# Designing a minibinder against an oomycete PX domain protein

The target is a PX domain-containing protein from Oomycota, and the sequence here may be just one domain of it.

Target sequence: MHPTKSSFPLNCIQTSVIDARKDARHTEYGIRVYFNLSGKEKVVYRRFSAFLQLQHLAQRHFQDRAYCCGGDRNCLLTKFLEPLFENTEFPKLHGAVFGKNSRAVVRVRLHFLNSFLIQLEEALCKIPPAIITRCENEGCKMTKLIKSFYGHVDL

The starting binder has 67 residues and meets the target with two helices.

Starting sequence: MLKNMTRREVRRRLRRLERRLQRFFRRRRRNGAGKKFSRKERRQVRSILRQFDRLMDYYDKNFRRRR

Backbone model:
Amino acid sequence: MHPTKSSFPLNCIQTSVIDARKDARHTEYGIRVYFNLSGKEKVVYRRFSAFLQLQHLAQRHFQDRAYCCGGDRNCLLTKFLEPLFENTEFPKLHGAVFGKNSRAVVRVRLHFLNSFLIQLEEALCKIPPAIITRCENEGCKMTKLIKSFYGHVDL
Amino acid sequence: MLKNMTRREVRRRLRRLERRLQRFFRRRRRNGAGKKFSRKERRQVRSILRQFDRLMDYYDKNFRRRR
Repeated sequence: MHPTKSSFPLNCIQTSVIDARKDARHTEYGIRVYFNLSGKEKVVYRRFSAFLQLQHLAQRHFQDRAYCCGGDRNCLLTKFLEPLFENTEFPKLHGAVFGKNSRAVVRVRLHFLNSFLIQLEEALCKIPPAIITRCENEGCKMTKLIKSFYGHVDL
Repeated sequence: MLKNMTRREVRRRLRRLERRLQRFFRRRRRNGAGKKFSRKERRQVRSILRQFDRLMDYYDKNFRRRR
């Protein structure tokens, strides 16, 4: 058994949003990713829009009823993950009160993004390991999406 | 004036404000609201953001280690 460097099953990761940093025109949020199996961690920086895109792509994936994970008509992850992505509300504060890089907006977004990551971790932990293994072996688009969001780590 | 709150109480209030914002955006989505906020909606969002900011200042002052 030698799948290509599948060193972090999705149900063996802990995450949190630990900081924000400003690039010239954007705020990036630092995601601390801890890998239970190796004990190693990394920080991946993502813009707020990357979280929105993750949600959009996940919703499209589950709506398309794509065959993956060896599933019949649905991704095997649908019942574990679709409710999270359907019910998540990220605050789009489109200049309604403050600029997108203001301290108040960044603080609120940090809180919401952290709450989302906690819920995603909880949802992933409920997935039976056999389903995770099958999805990874079958090239499931949803597992690839989430791993790419965490920086496509092979540790 | 915020005073005499524990870490747990501050986190609880922050979570309440988070839920208020979530309900605000969910209602807008269900109702098909456009991109622009009404004057009432701007006041609501501004109030929530200010309360978040005040609670975070309290948290940083009282529960975060200085370097």

The site on the target includes a loop carrying Glu89, Pro91, Lys92, Leu93 and His94, with helical Asn87, Val97 and Phe98 nearby. Beside it runs a helical stretch bearing Arg103, Ala104, Arg107, Val108, His111, Phe112 and Ser115.

Every structure and effect described here comes from a computer model's assessment of the interface, not from measurement. Each variant is built on, and compared with, the best design so far, called the incumbent.

## 1. Arg42Glu

Arg42, on the binder's second helix, only grazes the target's Val97. Does reversing its charge matter?

Predicted binding is weaker, and the model cannot place the variant reliably. So light a contact does not explain the loss, though the charge may matter over a longer range.

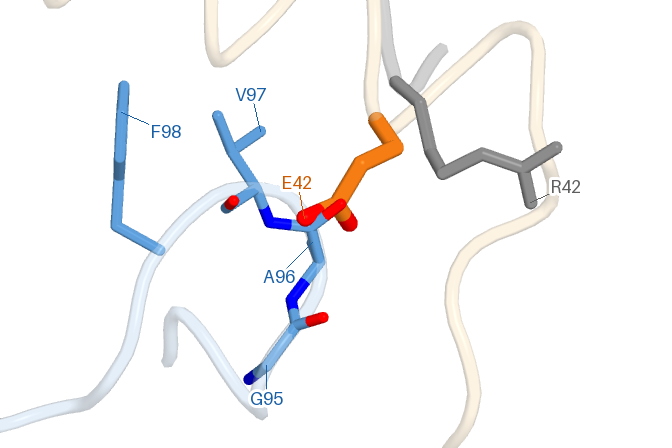
Arg42Glu, laid onto the earlier pose, near the target's Val97 and Phe98, with the old side chain gray, the new one orange and target residues blue. Only one of the repeated predictions is pictured each time, with dashes for its possible hydrogen bonds; the text counts only contacts that most of the models share.

## 2. Leu49Glu

The binder's Leu49 packs against the target's Leu93, Phe98 and Val108. What happens with glutamate there?

The substitution is predicted to destabilize the complex severely, and no dependable pose emerges. Burying a carboxylate among three nonpolar side chains probably costs it water while offering no partner in return.

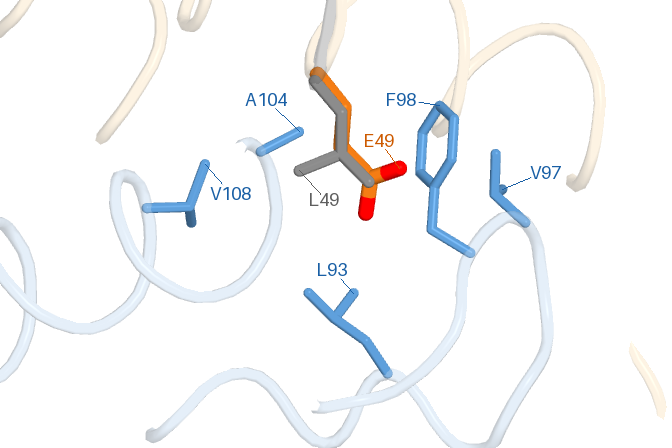
Leu49Glu, superimposed on the earlier pose, with the target's Leu93, Phe98 and Val108.

## 3. Asp53His

The binder's Asp53 forms salt bridges with the target's Arg103 and Arg107, touches Ala104 and makes a backbone hydrogen bond with Arg107. Can histidine fill this role?

The variant ranks worse, and its placement is uncertain. Histidine is mostly neutral, so it presumably cannot replace the attraction between an acid and two arginines.

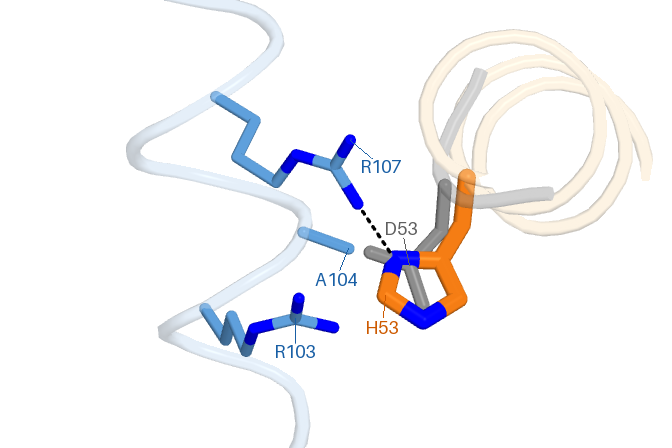
Asp53His with the target's Arg103, Ala104 and Arg107.

## 4. Val45Trp

Val45 on the second helix rests against the target's Val97. How does the much larger tryptophan fare?

Predicted binding is far weaker, with no trustworthy arrangement of the two chains. The indole may be too large for the space that valine occupies.

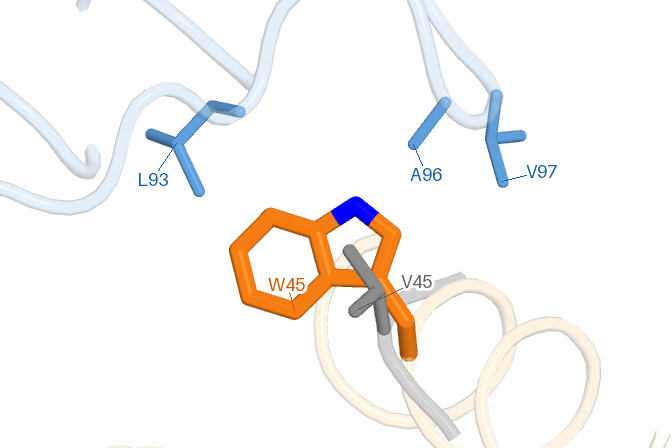
Val45Trp with the target's Leu93, Ala96 and Val97.

## 5. Val45Phe

What about phenylalanine in place of the same valine, opposite the target's Val97?

This is predicted to weaken binding, though less than tryptophan does, and the pose is again unresolved. The penalty grows with ring size, which suggests limited room.

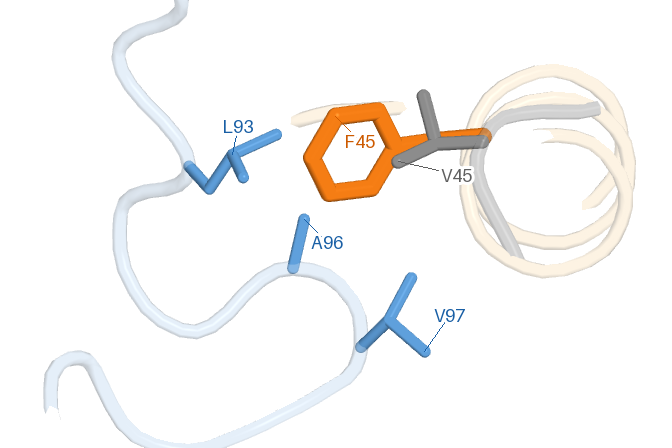
Val45Phe, laid onto the earlier pose, beside the target's Leu93, Ala96 and Val97.

## 6. Arg46Lys

The binder's Arg46 lies against the target's Val97 and Phe98. Lysine keeps the charge but has a smaller tip, so will anything change?

Predicted binding is much stronger, and this variant becomes the incumbent. Lys46 keeps the contact with Phe98 and lets go of Val97. The binder's loop residue Phe37 now packs against the target's His94 and Phe98, while the binder's Glu18 loses its hydrogen bond to the target's Ser115. The slimmer lysine may let the loop settle against the target, making the benefit largely indirect.

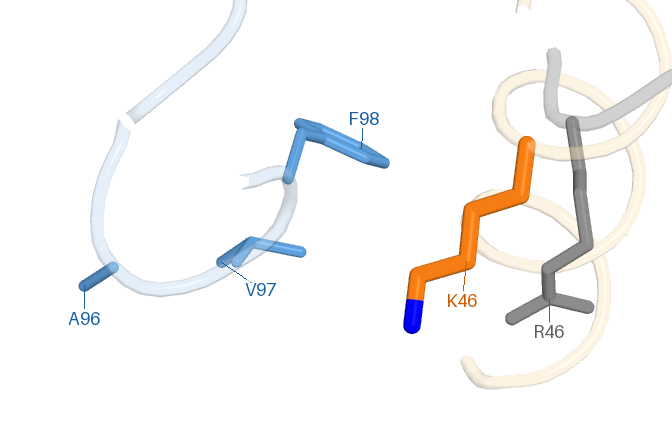
Arg46Lys with the target's Ala96, Val97 and Phe98.

## 7. Asp53Leu

The binder's Asp53 still pairs with the target's Arg103 and Arg107 and touches Ala104. What does nonpolar leucine do here?

The variant ranks far worse. Leu53 packs against Ala104 and Arg107, but both salt bridges and the backbone hydrogen bond disappear. The binder's Phe37 also leaves the target's His94 and Phe98 for Ala96. Together with histidine, this points to a need for negative charge.

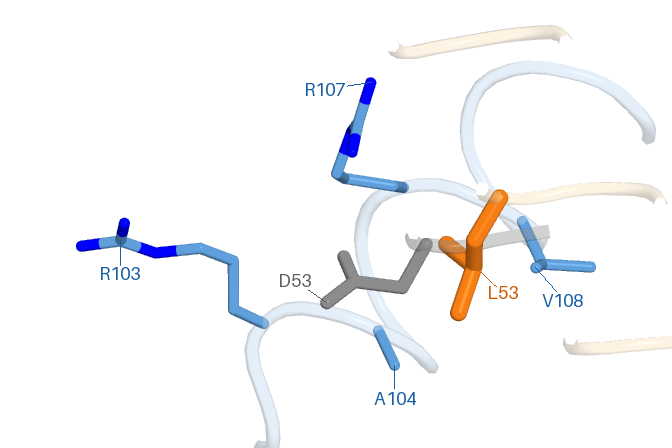
Asp53Leu with the target's Arg103, Ala104, Arg107 and Val108.

## 8. Gln22Asn

Gln22, on the binder's first helix, leans on the target's Phe112. Asparagine offers the same amide, one carbon shorter. Does that carbon count?

The substitution is predicted to weaken binding sharply, and the model finds no convincing pose. Asparagine may fall short of the ring, and it is also less favorable in a helix.

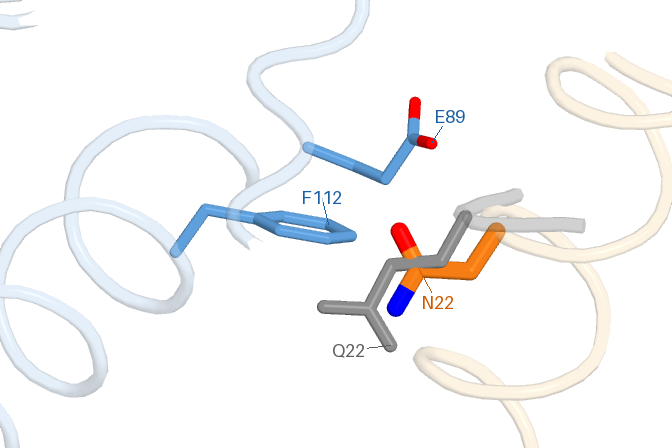
Gln22Asn with the target's Glu89 and Phe112.

## 9. Phe52Trp

In the incumbent, Phe52 packs against the target's Arg107, Val108 and His111. How does a larger aromatic compare?

Predicted binding is much weaker, and the binder has no well-defined position. Tryptophan's extra bulk may crowd the target's helix.

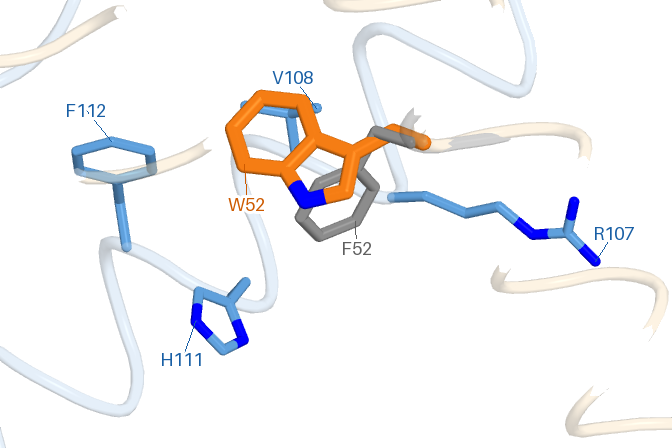
Phe52Trp, overlaid on the earlier pose, with the target's Arg107, Val108, His111 and Phe112.

## 10. Phe52Met

Can flexible methionine take over Phe52's contacts with those same three target residues?

It is predicted to destabilize the complex greatly, again without a reliable pose. Methionine is nonpolar, but it lacks the broad, rigid face that phenylalanine probably presents to Val108 and His111.

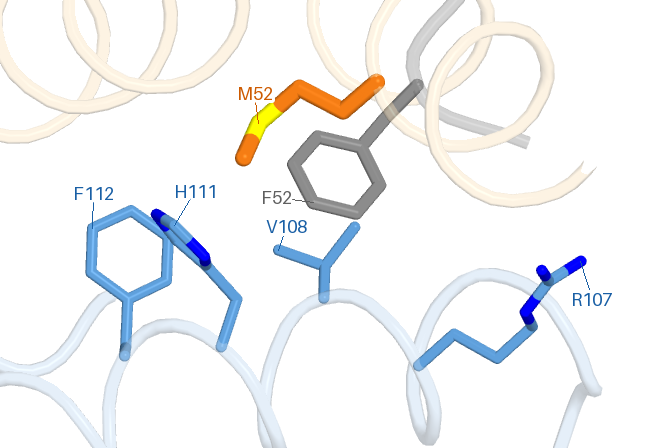
Phe52Met with the target's Arg107, Val108, His111 and Phe112.

## 11. Phe52Leu

Leucine is branched and suits helices. How does it do in Phe52's place against the target's Arg107, Val108 and His111?

This variant also ranks far worse and cannot be positioned with confidence. With a larger ring and two nonaromatic chains all losing ground, the position appears to favor phenylalanine's particular size and shape.

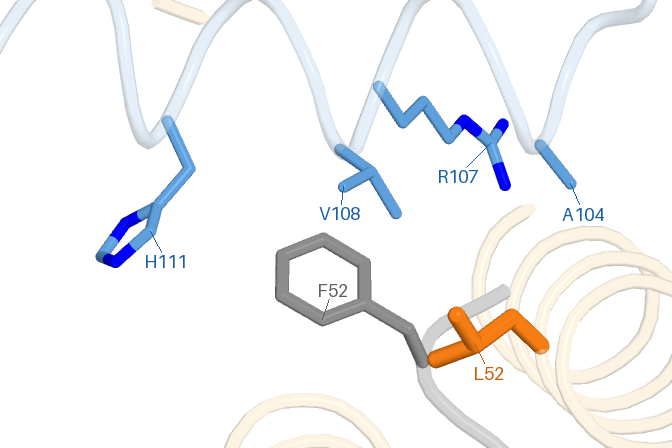
Phe52Leu with the target's Ala104, Arg107, Val108 and His111.

## 12. Arg29Leu

The binder's Arg29 forms a salt bridge with Glu89 in the target's loop. What follows if it becomes leucine?

Predicted binding weakens greatly, and the pose becomes uncertain. Leucine cannot pair with a carboxylate, so the first helix likely loses an anchor.

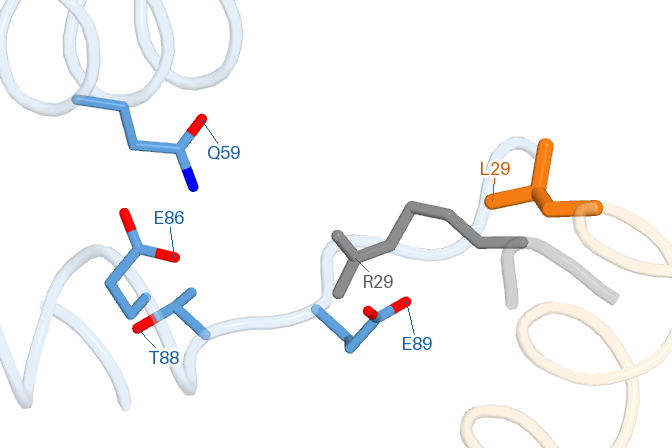
Arg29Leu with the target's Gln59, Glu86, Thr88 and Glu89.

## 13. Leu21Ile

The binder's Leu21 touches the target's Pro91 and Phe112. Does its isomer, isoleucine, behave differently?

The variant ranks far worse, although Ile21 touches the same two residues. The binder's Glu18 regains its hydrogen bond to the target's Ser115, but its Phe37 comes away from the target's His94 and Phe98, and its Arg42 from Val97. The local contacts do not explain the loss. Branching nearer the backbone may shift the binder enough to disturb the distant loop.

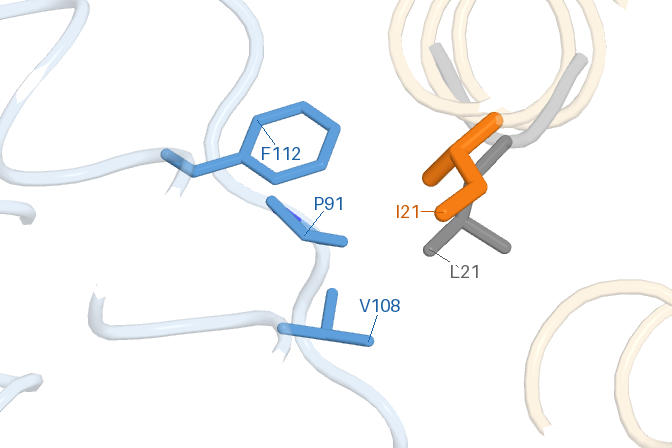
Leu21Ile with the target's Pro91, Val108 and Phe112.

## 14. Gln22Leu

The binder's Gln22 meets the target's aromatic Phe112. What does leucine make of that neighbor?

Predicted binding is weaker, though the loss is smaller than with asparagine. Leu22 keeps Phe112 and adds the target's Glu89 and Pro91. The binder's Arg26 gains a salt bridge with Glu89 but loses its hydrogen bond to the backbone of the target's Asn87, and the binder's Phe37 slips off His94. More contacts need not mean a better fit. Both replacements are shorter than glutamine, so its reach may matter.

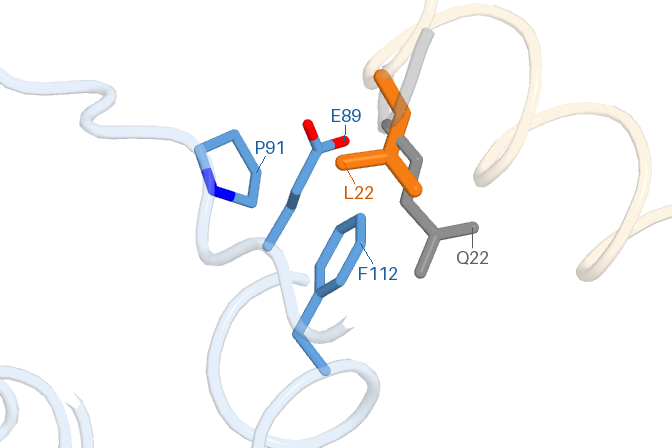
Gln22Leu with the target's Glu89, Pro91 and Phe112.

## 15. Glu18His

The binder's Glu18 hydrogen-bonds to the target's His111 and packs against both His111 and Phe112. What does histidine do in this setting?

The substitution is predicted to strengthen binding, and it joins Lys46 in the new incumbent. His18 makes the same contacts, so these alone do not account for the gain. A mostly neutral ring may suit two aromatic neighbors better than a carboxylate, while still hydrogen-bonding.

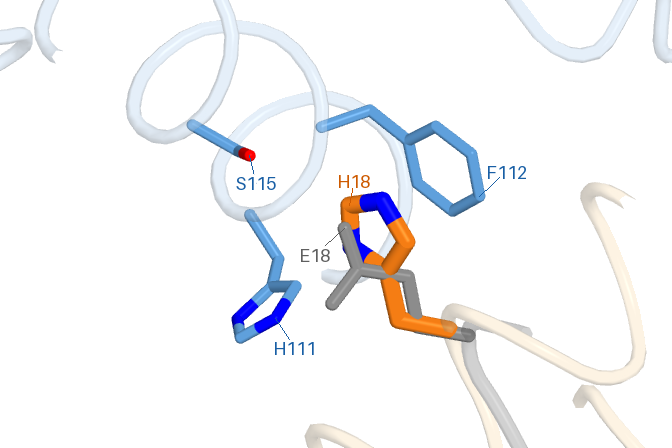
Glu18His with the target's His111, Phe112 and Ser115.

## 16. Met56Phe

Met56 on the second helix touches only the target's Arg107. How does phenylalanine fare there?

It is predicted to stabilize the complex and is carried forward. Phe56 keeps Arg107 and also reaches the target's Val108 and His111. Neighboring contacts shift: the binder's Phe52 leaves Arg107, its Leu49 trades the target's Phe98 for Leu93, and its Phe37 adds Val97. The binder's Asp53 loses its backbone hydrogen bond but keeps its salt bridges. The ring probably helps by covering more of the target's helix.

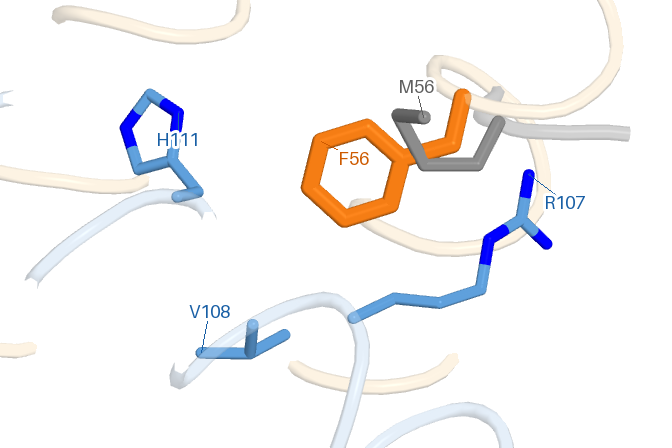
Met56Phe with the target's Arg107, Val108 and His111.

## What this target wants

The best design combines Arg46Lys, Glu18His and Met56Phe. It ranks far better than the start, and its interface is predicted with confidence.

Final sequence: MLKNMTRREVRRRLRRLHRRLQRFFRRRRRNGAGKKFSRKERRQVKSILRQFDRLFDYYDKNFRRRR

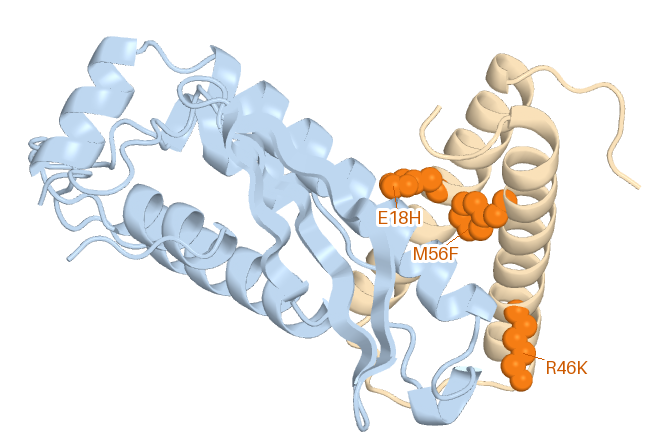
The final complex, with the target pale blue, the binder pale orange and the side chains that differ from the start as orange spheres.

The predictions favor a closely fitted nonpolar center. The binder's Leu49 meets the target's Leu93 and Val108, its Phe52 and Phe56 cover Val108 and His111, and its Leu21 lies against Pro91 and Phe112. Near the target's His111 and Phe112, histidine is preferred at binder position 18 and glutamine at 22. Around the target's Phe98, the preference is for a small residue at 45, lysine at 46 and a positive rather than negative charge at 42. The binder's Phe37 packs here too and its Phe25 lies along the target's loop, though neither is tested by substitution.

Complementary charges flank this center. The binder's Asp53 and the untested Asp57 face the target's Arg103 and Arg107, with the untested Asp60 also pairing with Arg107. The binder's Arg29 pairs with the target's Glu89.

The predictions argue against removing the charge at binder position 53 or 29, burying an acid at 49, or placing large rings at 45. They also discourage assuming that a similar side chain will do, especially for Leu21, Gln22 and Phe52.